Designing a binder for a DUF4352 domain-containing protein from Lentzea

The chemical problem at this site was how to fit a helical binder against a surface made largely of loops, where oily side chains lie among acidic ones and exposed backbone. Covering the oily groups can favor binding, but burying a polar group without a partner carries a cost.

The target was a DUF4352 domain-containing protein from Lentzea, possibly a single domain of it: MGYSAEVTLNSVTTATKGGPPIDIKPESGTFVILEITYVGKKGKYPVNPMYWHLITPDGKDIDQIKGNAMLASPADDLEAGDVEAGKTLKGRVALDAKLDPGTKIVVTDVLDKPIGEWVL

The starting binder had 73 residues: MFNLKDLIKVSEEVIEETKDPKKKAKFKQLLKKFKEQAKILEKNPELRRRFIRKWAKELESEAGIKVPGAYNV

All structures and binding outcomes here were computed, and none was measured. Each step edited the baseline, meaning the best design up to then. Edited residues always belong to the binder.

1. N44Q with K54A had a plain consequence for predicted complex formation: a loss. Q44, in a binder loop, reached target I22 as well as P21. On helix 3, A54 still touched target P49 but gave up the lysine's hydrogen bond to target Q64, a possible cause. The starting design remained the baseline.

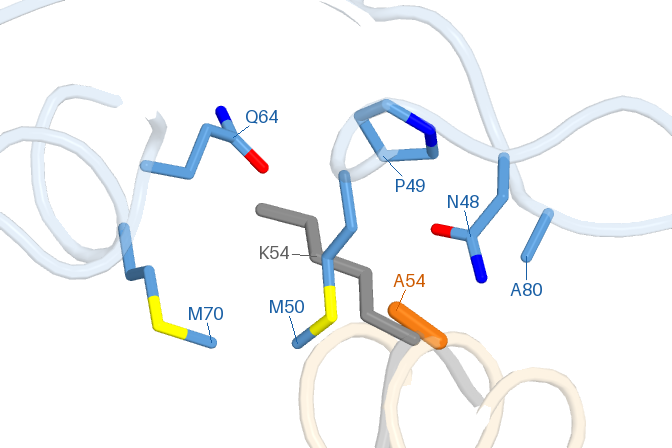
K54A (old side chain gray, new orange) beside target N48, P49 and Q64 (blue). These views use one predicted model apiece and draw its polar contacts as dashes; only those that persist from model to model count as bonds in the text.

2. F51V, W55Y, E58V and S61W, all on helix 3, presumably made the binder superior to the baseline in modelled binding. The pose shifted. Where serine had hardly reached the target, W61 lay against target P46, A80, G81 and D82 and hydrogen-bonded to target Y51. Y55 picked up target M70 as V51 drew away from it, and V58 gave target M50 an uncharged neighbor. Broader nonpolar contact probably helped, though no edit was isolated. All four were carried forward.

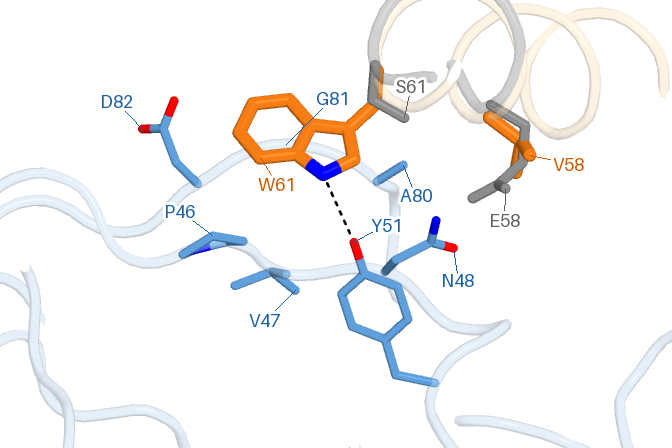
S61W and E58V near target P46, Y51, G81 and D82, with the old binder laid onto the new pose.

3. Given Q37G and I40A on helix 2, the model expected greatly diminished binding. G37 all but lost target L71, A40 only grazed target I22, and the pose moved. Glycine both removes a side chain and tends to loosen a helix. Both edits were dropped.

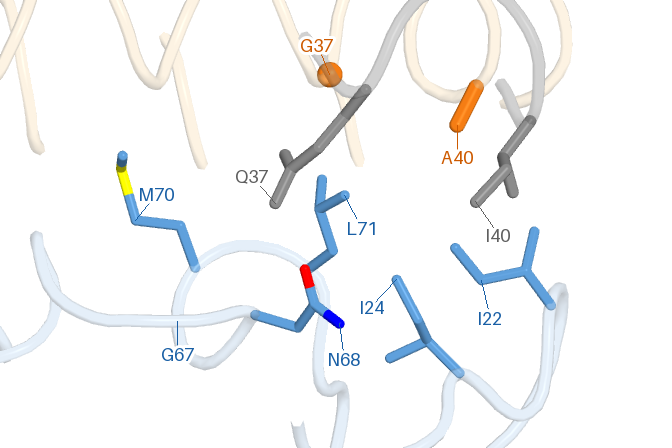
Q37G and I40A facing target I22, I24 and L71.

4. Against the baseline, K33R with I40K was predicted to leave a much poorer binder. R33 kept the hydrogen bond to the backbone of target G67 and formed a salt bridge with target E27, but left target I65. K40 put a charge near the oily target I22 and I24. Either change may have outweighed the new bridge, and neither was kept.

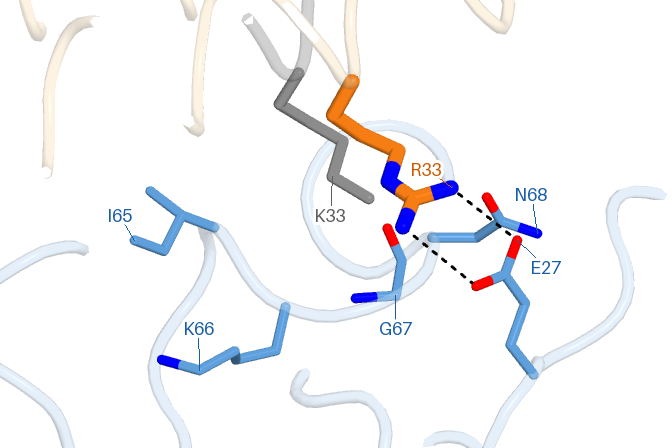
K33R among target E27, I65 and G67.

5. The model's verdict on Q37H with N44I was severely impaired binding. H37 stayed on target L71 and added a hydrogen bond to target N68, while I44 added target P21 to I22. Elsewhere, binder K26 lost its salt bridge to target D63 and binder K54 its bond to target Q64. The local gains evidently did not compensate, and the baseline stood.

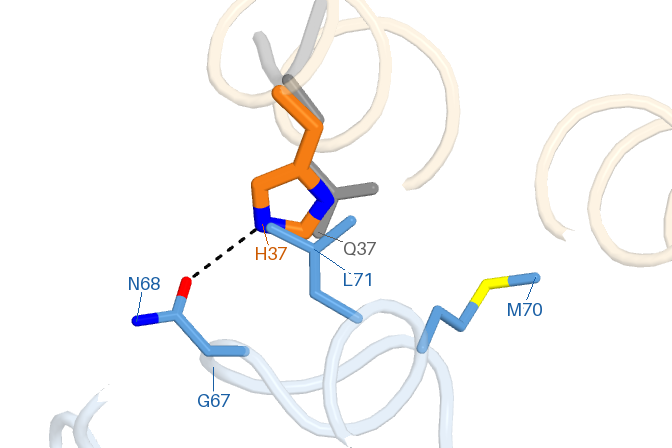
Q37H beside target N68 and L71.

6. N44L, E46L, V51I and E62M brought a large loss in predicted complex formation. L44 stayed on target I22 and I51 reached target L71, but L46 let go of target P21. M62 traded glutamate's hydrogen bonds with target N48 and Y51 for contact with target M50. That polar pair may need a partner which methionine cannot supply. The set was discarded.

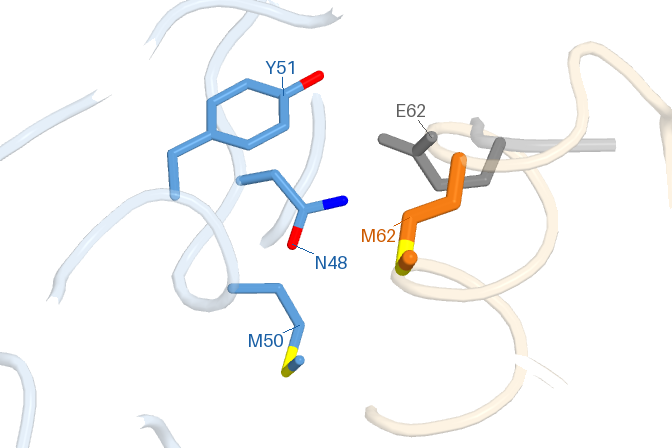
E62M near target N48, M50 and Y51.

7. In modelled binding, Q37A, V51I, R53M and V58I made the binder far inferior to the baseline. A37 still touched target L71, I51 only brushed target M70, and I58 added target P49 to M50. M53 forfeited arginine's salt bridge with target E79, a plausible cost, although the pose also shifted. None was retained.

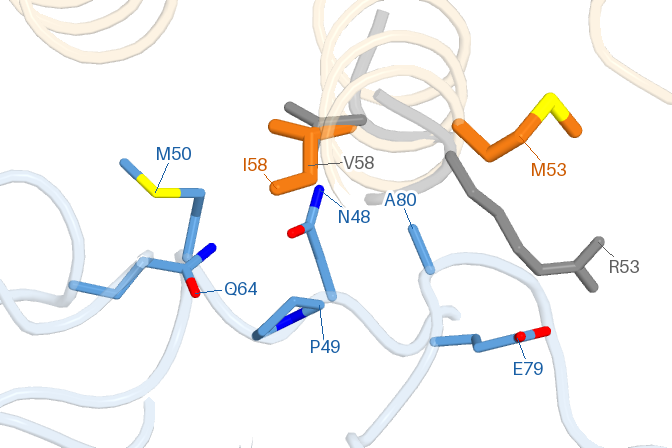
V58I and R53M with target P49, M50 and E79.

8. Given K26Y and L30Y on helix 2, the model expected diminished binding. Y26 lay against target M50 and I65 but could not keep the salt bridge to target D63. Y30 hydrogen-bonded to target Q64, while binder K54 lost that partner and binder V58 lost target M50. The rings seemed to displace existing contacts, and the baseline was unchanged.

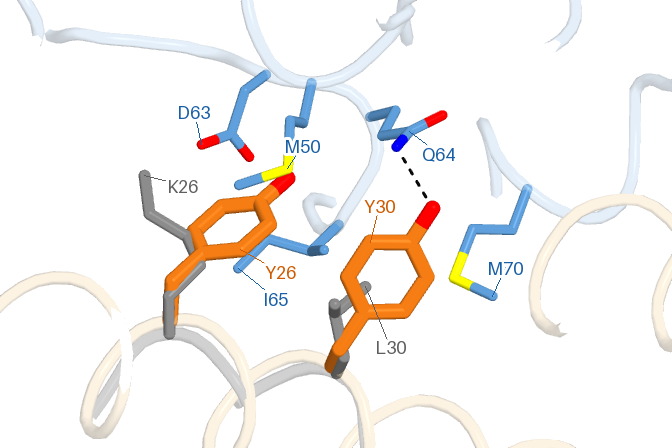
K26Y and L30Y around target M50, D63, Q64 and I65.

9. K22V, L41E, N44L and R50D were predicted to leave a much poorer binder. No reliable pose emerged, so only the old contacts offered clues. Binder K22 had paired with target D112, L41 had covered target L71, N44 had touched target I22, and R50 had hydrogen-bonded to target S73 and the backbone of target P20. Acidic replacements probably suited neither the oily contact nor the backbone one. All were dropped.

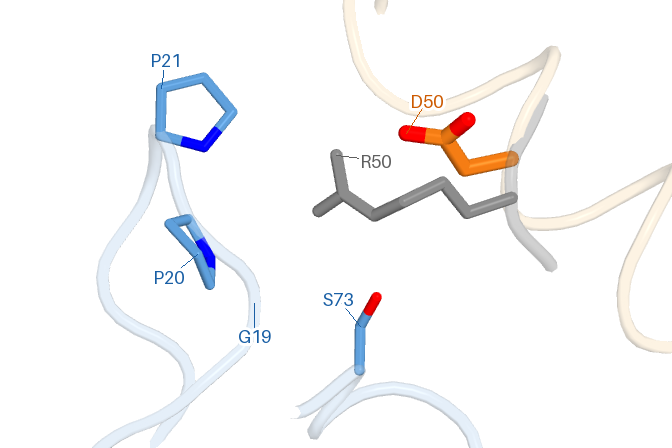
R50D near target P20 and S73, with the variant laid onto the earlier pose.

10. For K32E with Q37I, the model returned essentially unaltered binding. Position 32 had no lasting target contact with either charge, and I37 rested on target L71 as glutamine had. Position 37 apparently did not need a polar tip. The baseline stayed.

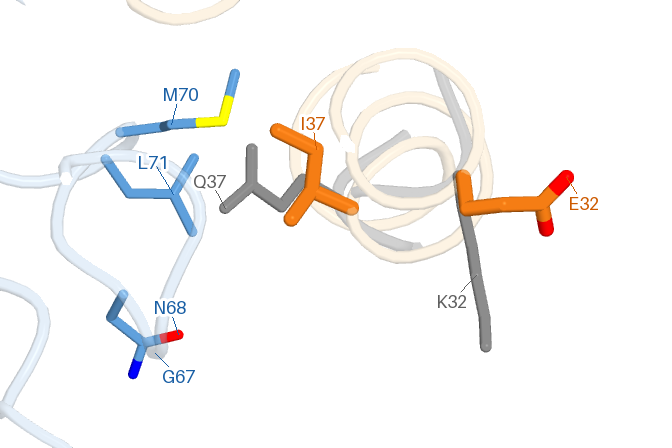
Q37I beside target M70 and L71, from the variant also carrying K32E.

11. K26G with L41Y meant a large loss in predicted complex formation. The model could not place this variant with confidence. Glycine removed the side chain that had met target D63 and I65, and tyrosine may have been too bulky for leucine's place against target L71. Neither went forward.

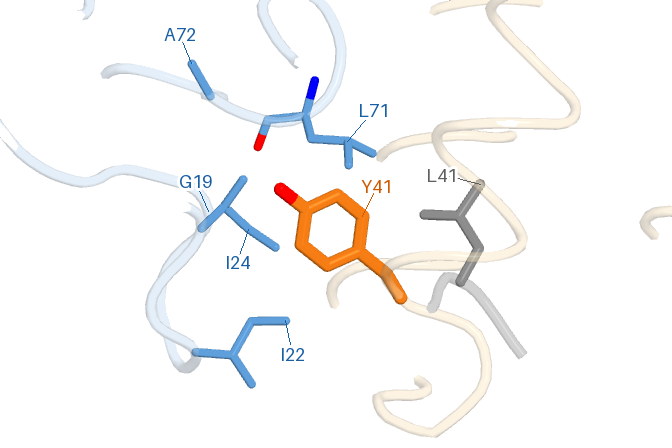
L41Y near target I22, I24 and L71, with the variant laid onto the earlier pose.

12. L47E and K54E on helix 3 presumably made the binder far inferior in computed binding. Again the pose was unresolved. L47 had nestled among target G19, I22, I24 and L71, a poor setting for a charge. K54 had bonded to target Q64 and formed a salt bridge with target D77, which glutamate would be expected to repel. Both were rejected.

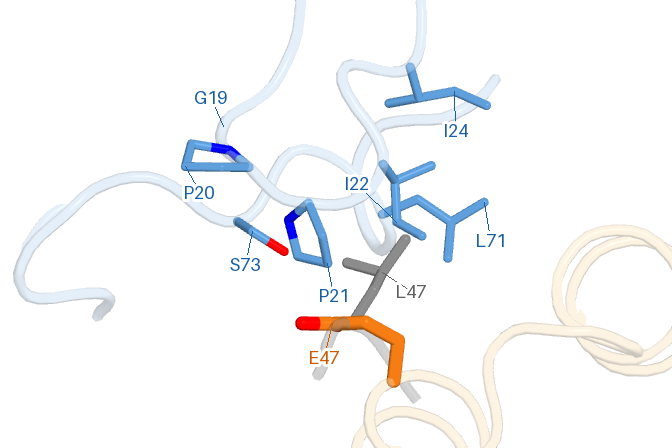
L47E among target G19, I22, I24 and L71.

13. Given L30F, I40V, E46R and L47V, the model expected weaker binding. F30 kept target I65 but lost target M50, V40 remained marginal, and R46 scarcely reached target P21. Of leucine's partners, V47 retained only target I22, suggesting that valine was too short. The baseline held.

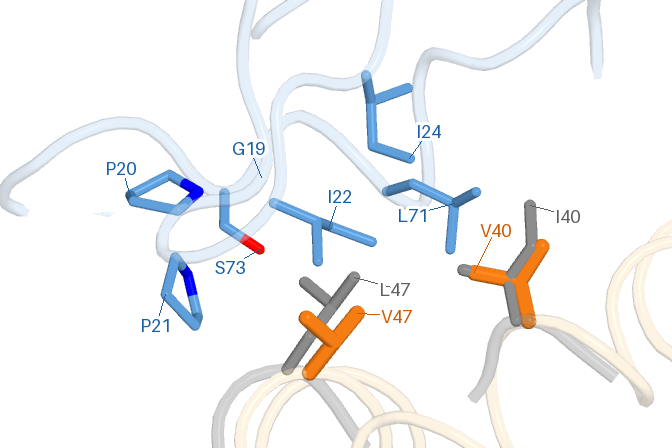
L47V and I40V facing target I22, I24 and L71.

14. Q29S with L47F was predicted to leave a much poorer binder than the baseline. S29 fell short of target I65. F47 touched target P21, I22 and S73 but left target G19, I24 and L71, and the pose shifted. The ring perhaps fitted this spot less well than leucine. Both edits were set aside.

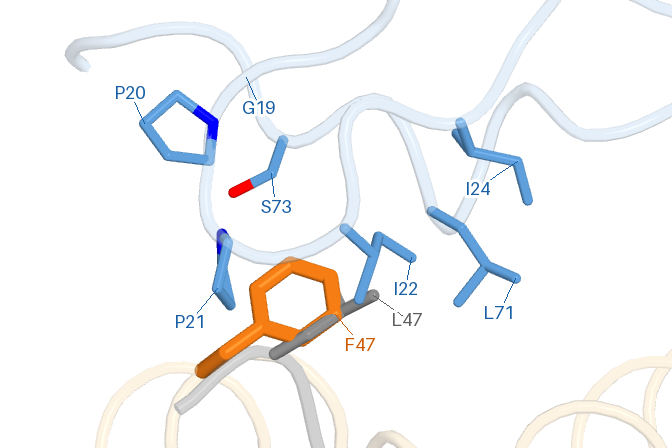
L47F near target P21, I22 and S73.

15. For Q37F with V51F, the model returned improved binding. Glutamine had touched only target L71, and valine had barely reached the target. Now both rings, from helices 2 and 3, pressed on target M70 and L71. Covering this oily pair from two sides probably helped, though the edits were not separated. This became the baseline, with the original F51 restored.

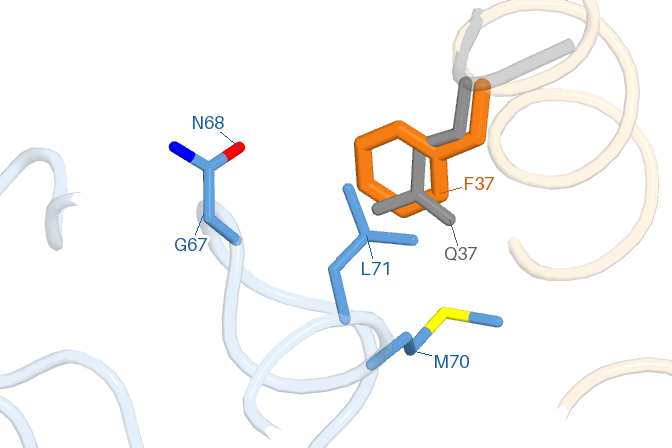
Q37F against target M70 and L71.

16. M1N with D20N brought a gain in predicted complex formation. Neither loop position had a lasting target contact before or after. Binder L47 gained contact with target I24, but the contacts did not really explain the result. Both edits were carried forward.

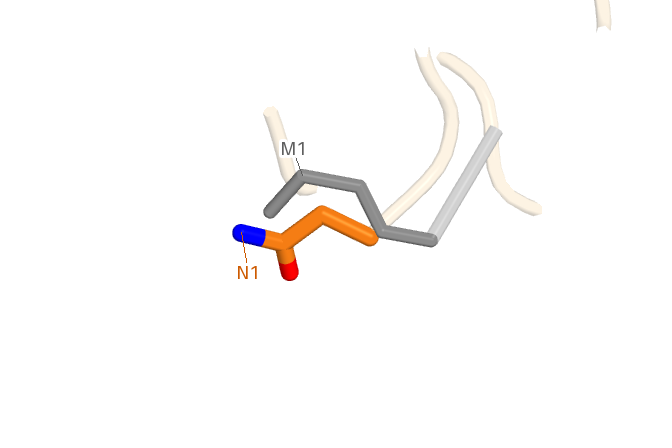
M1N, with no target residue close enough to be drawn.

17. In modelled binding, Y55I with W61Y made the binder inferior to the baseline. I55 lost tyrosine's hydrogen bond to target Q64 and most of its contact with target M70. Y61 touched target P46 and G81 and hydrogen-bonded to target D82, but left target A80. The larger originals seemed to fit better, and they stayed.

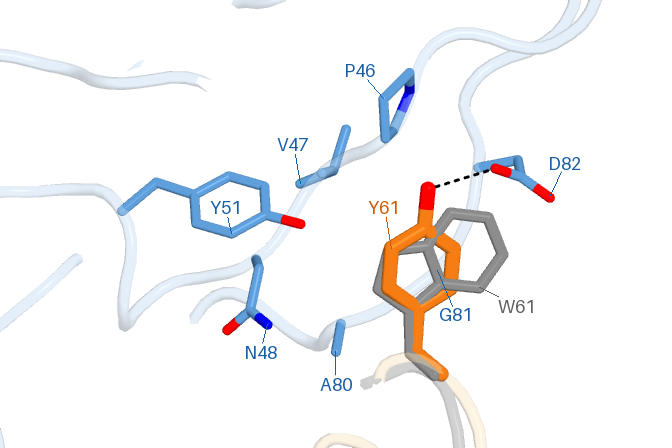
Y61, from the edit W61Y, among target P46, A80, G81 and D82.

18. Given K33S, F34W, I40F and Y55Q, the model expected greatly diminished binding. W34 kept target M70, and F40 added target L71 to I22 and I24. However, S33 lost the bond to the backbone of target G67, Q55 lost the bond to target Q64, and both barely reached target M70. Those losses probably dominated, and the edits were dropped.

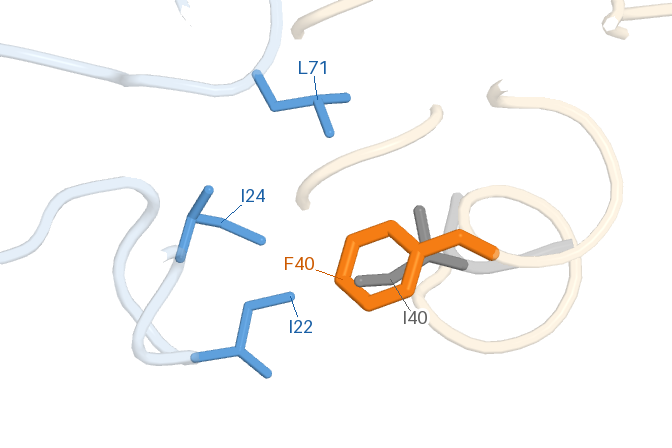
I40F beside target I22, I24 and L71.

The best design came from step 16 and carried M1N, D20N, Q37F, W55Y, E58V and S61W. It had a confidently modelled interface and was predicted to bind far better than the start: NFNLKDLIKVSEEVIEETKNPKKKAKFKQLLKKFKEFAKILEKNPELRRRFIRKYAKVLEWEAGIKVPGAYNV

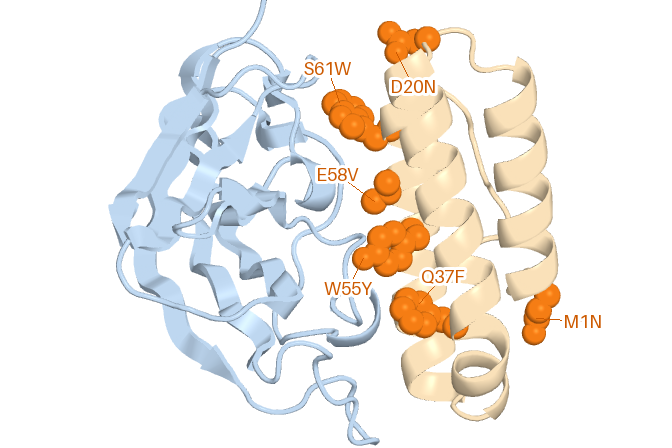
The final complex, with the target pale blue, the binder pale orange and side chains that differ from the start as orange spheres.

What did this target want? Since the edits came in groups, the preferences at single positions remained inferences. The predictions favored aromatic cover for target M70 and L71, from binder F37, F51 and Y55, with leucine at 41. They favored leucine at binder 47 against target I22 and I24, valine at 58 by target M50, and tryptophan at 61 across target A80 to D82.

Around this core, they favored keeping the polar partnerships: binder K33 with the backbone of target G67, R50 with target P20 and S73, R53 with target E79, K54 with target Q64 and D77, and E62 with target N48 and Y51. They argued against charges at binder 40, 41 and 47, acids at 50 and 54, glycine at helical contacts, and bulk that gained a new contact by displacing established ones.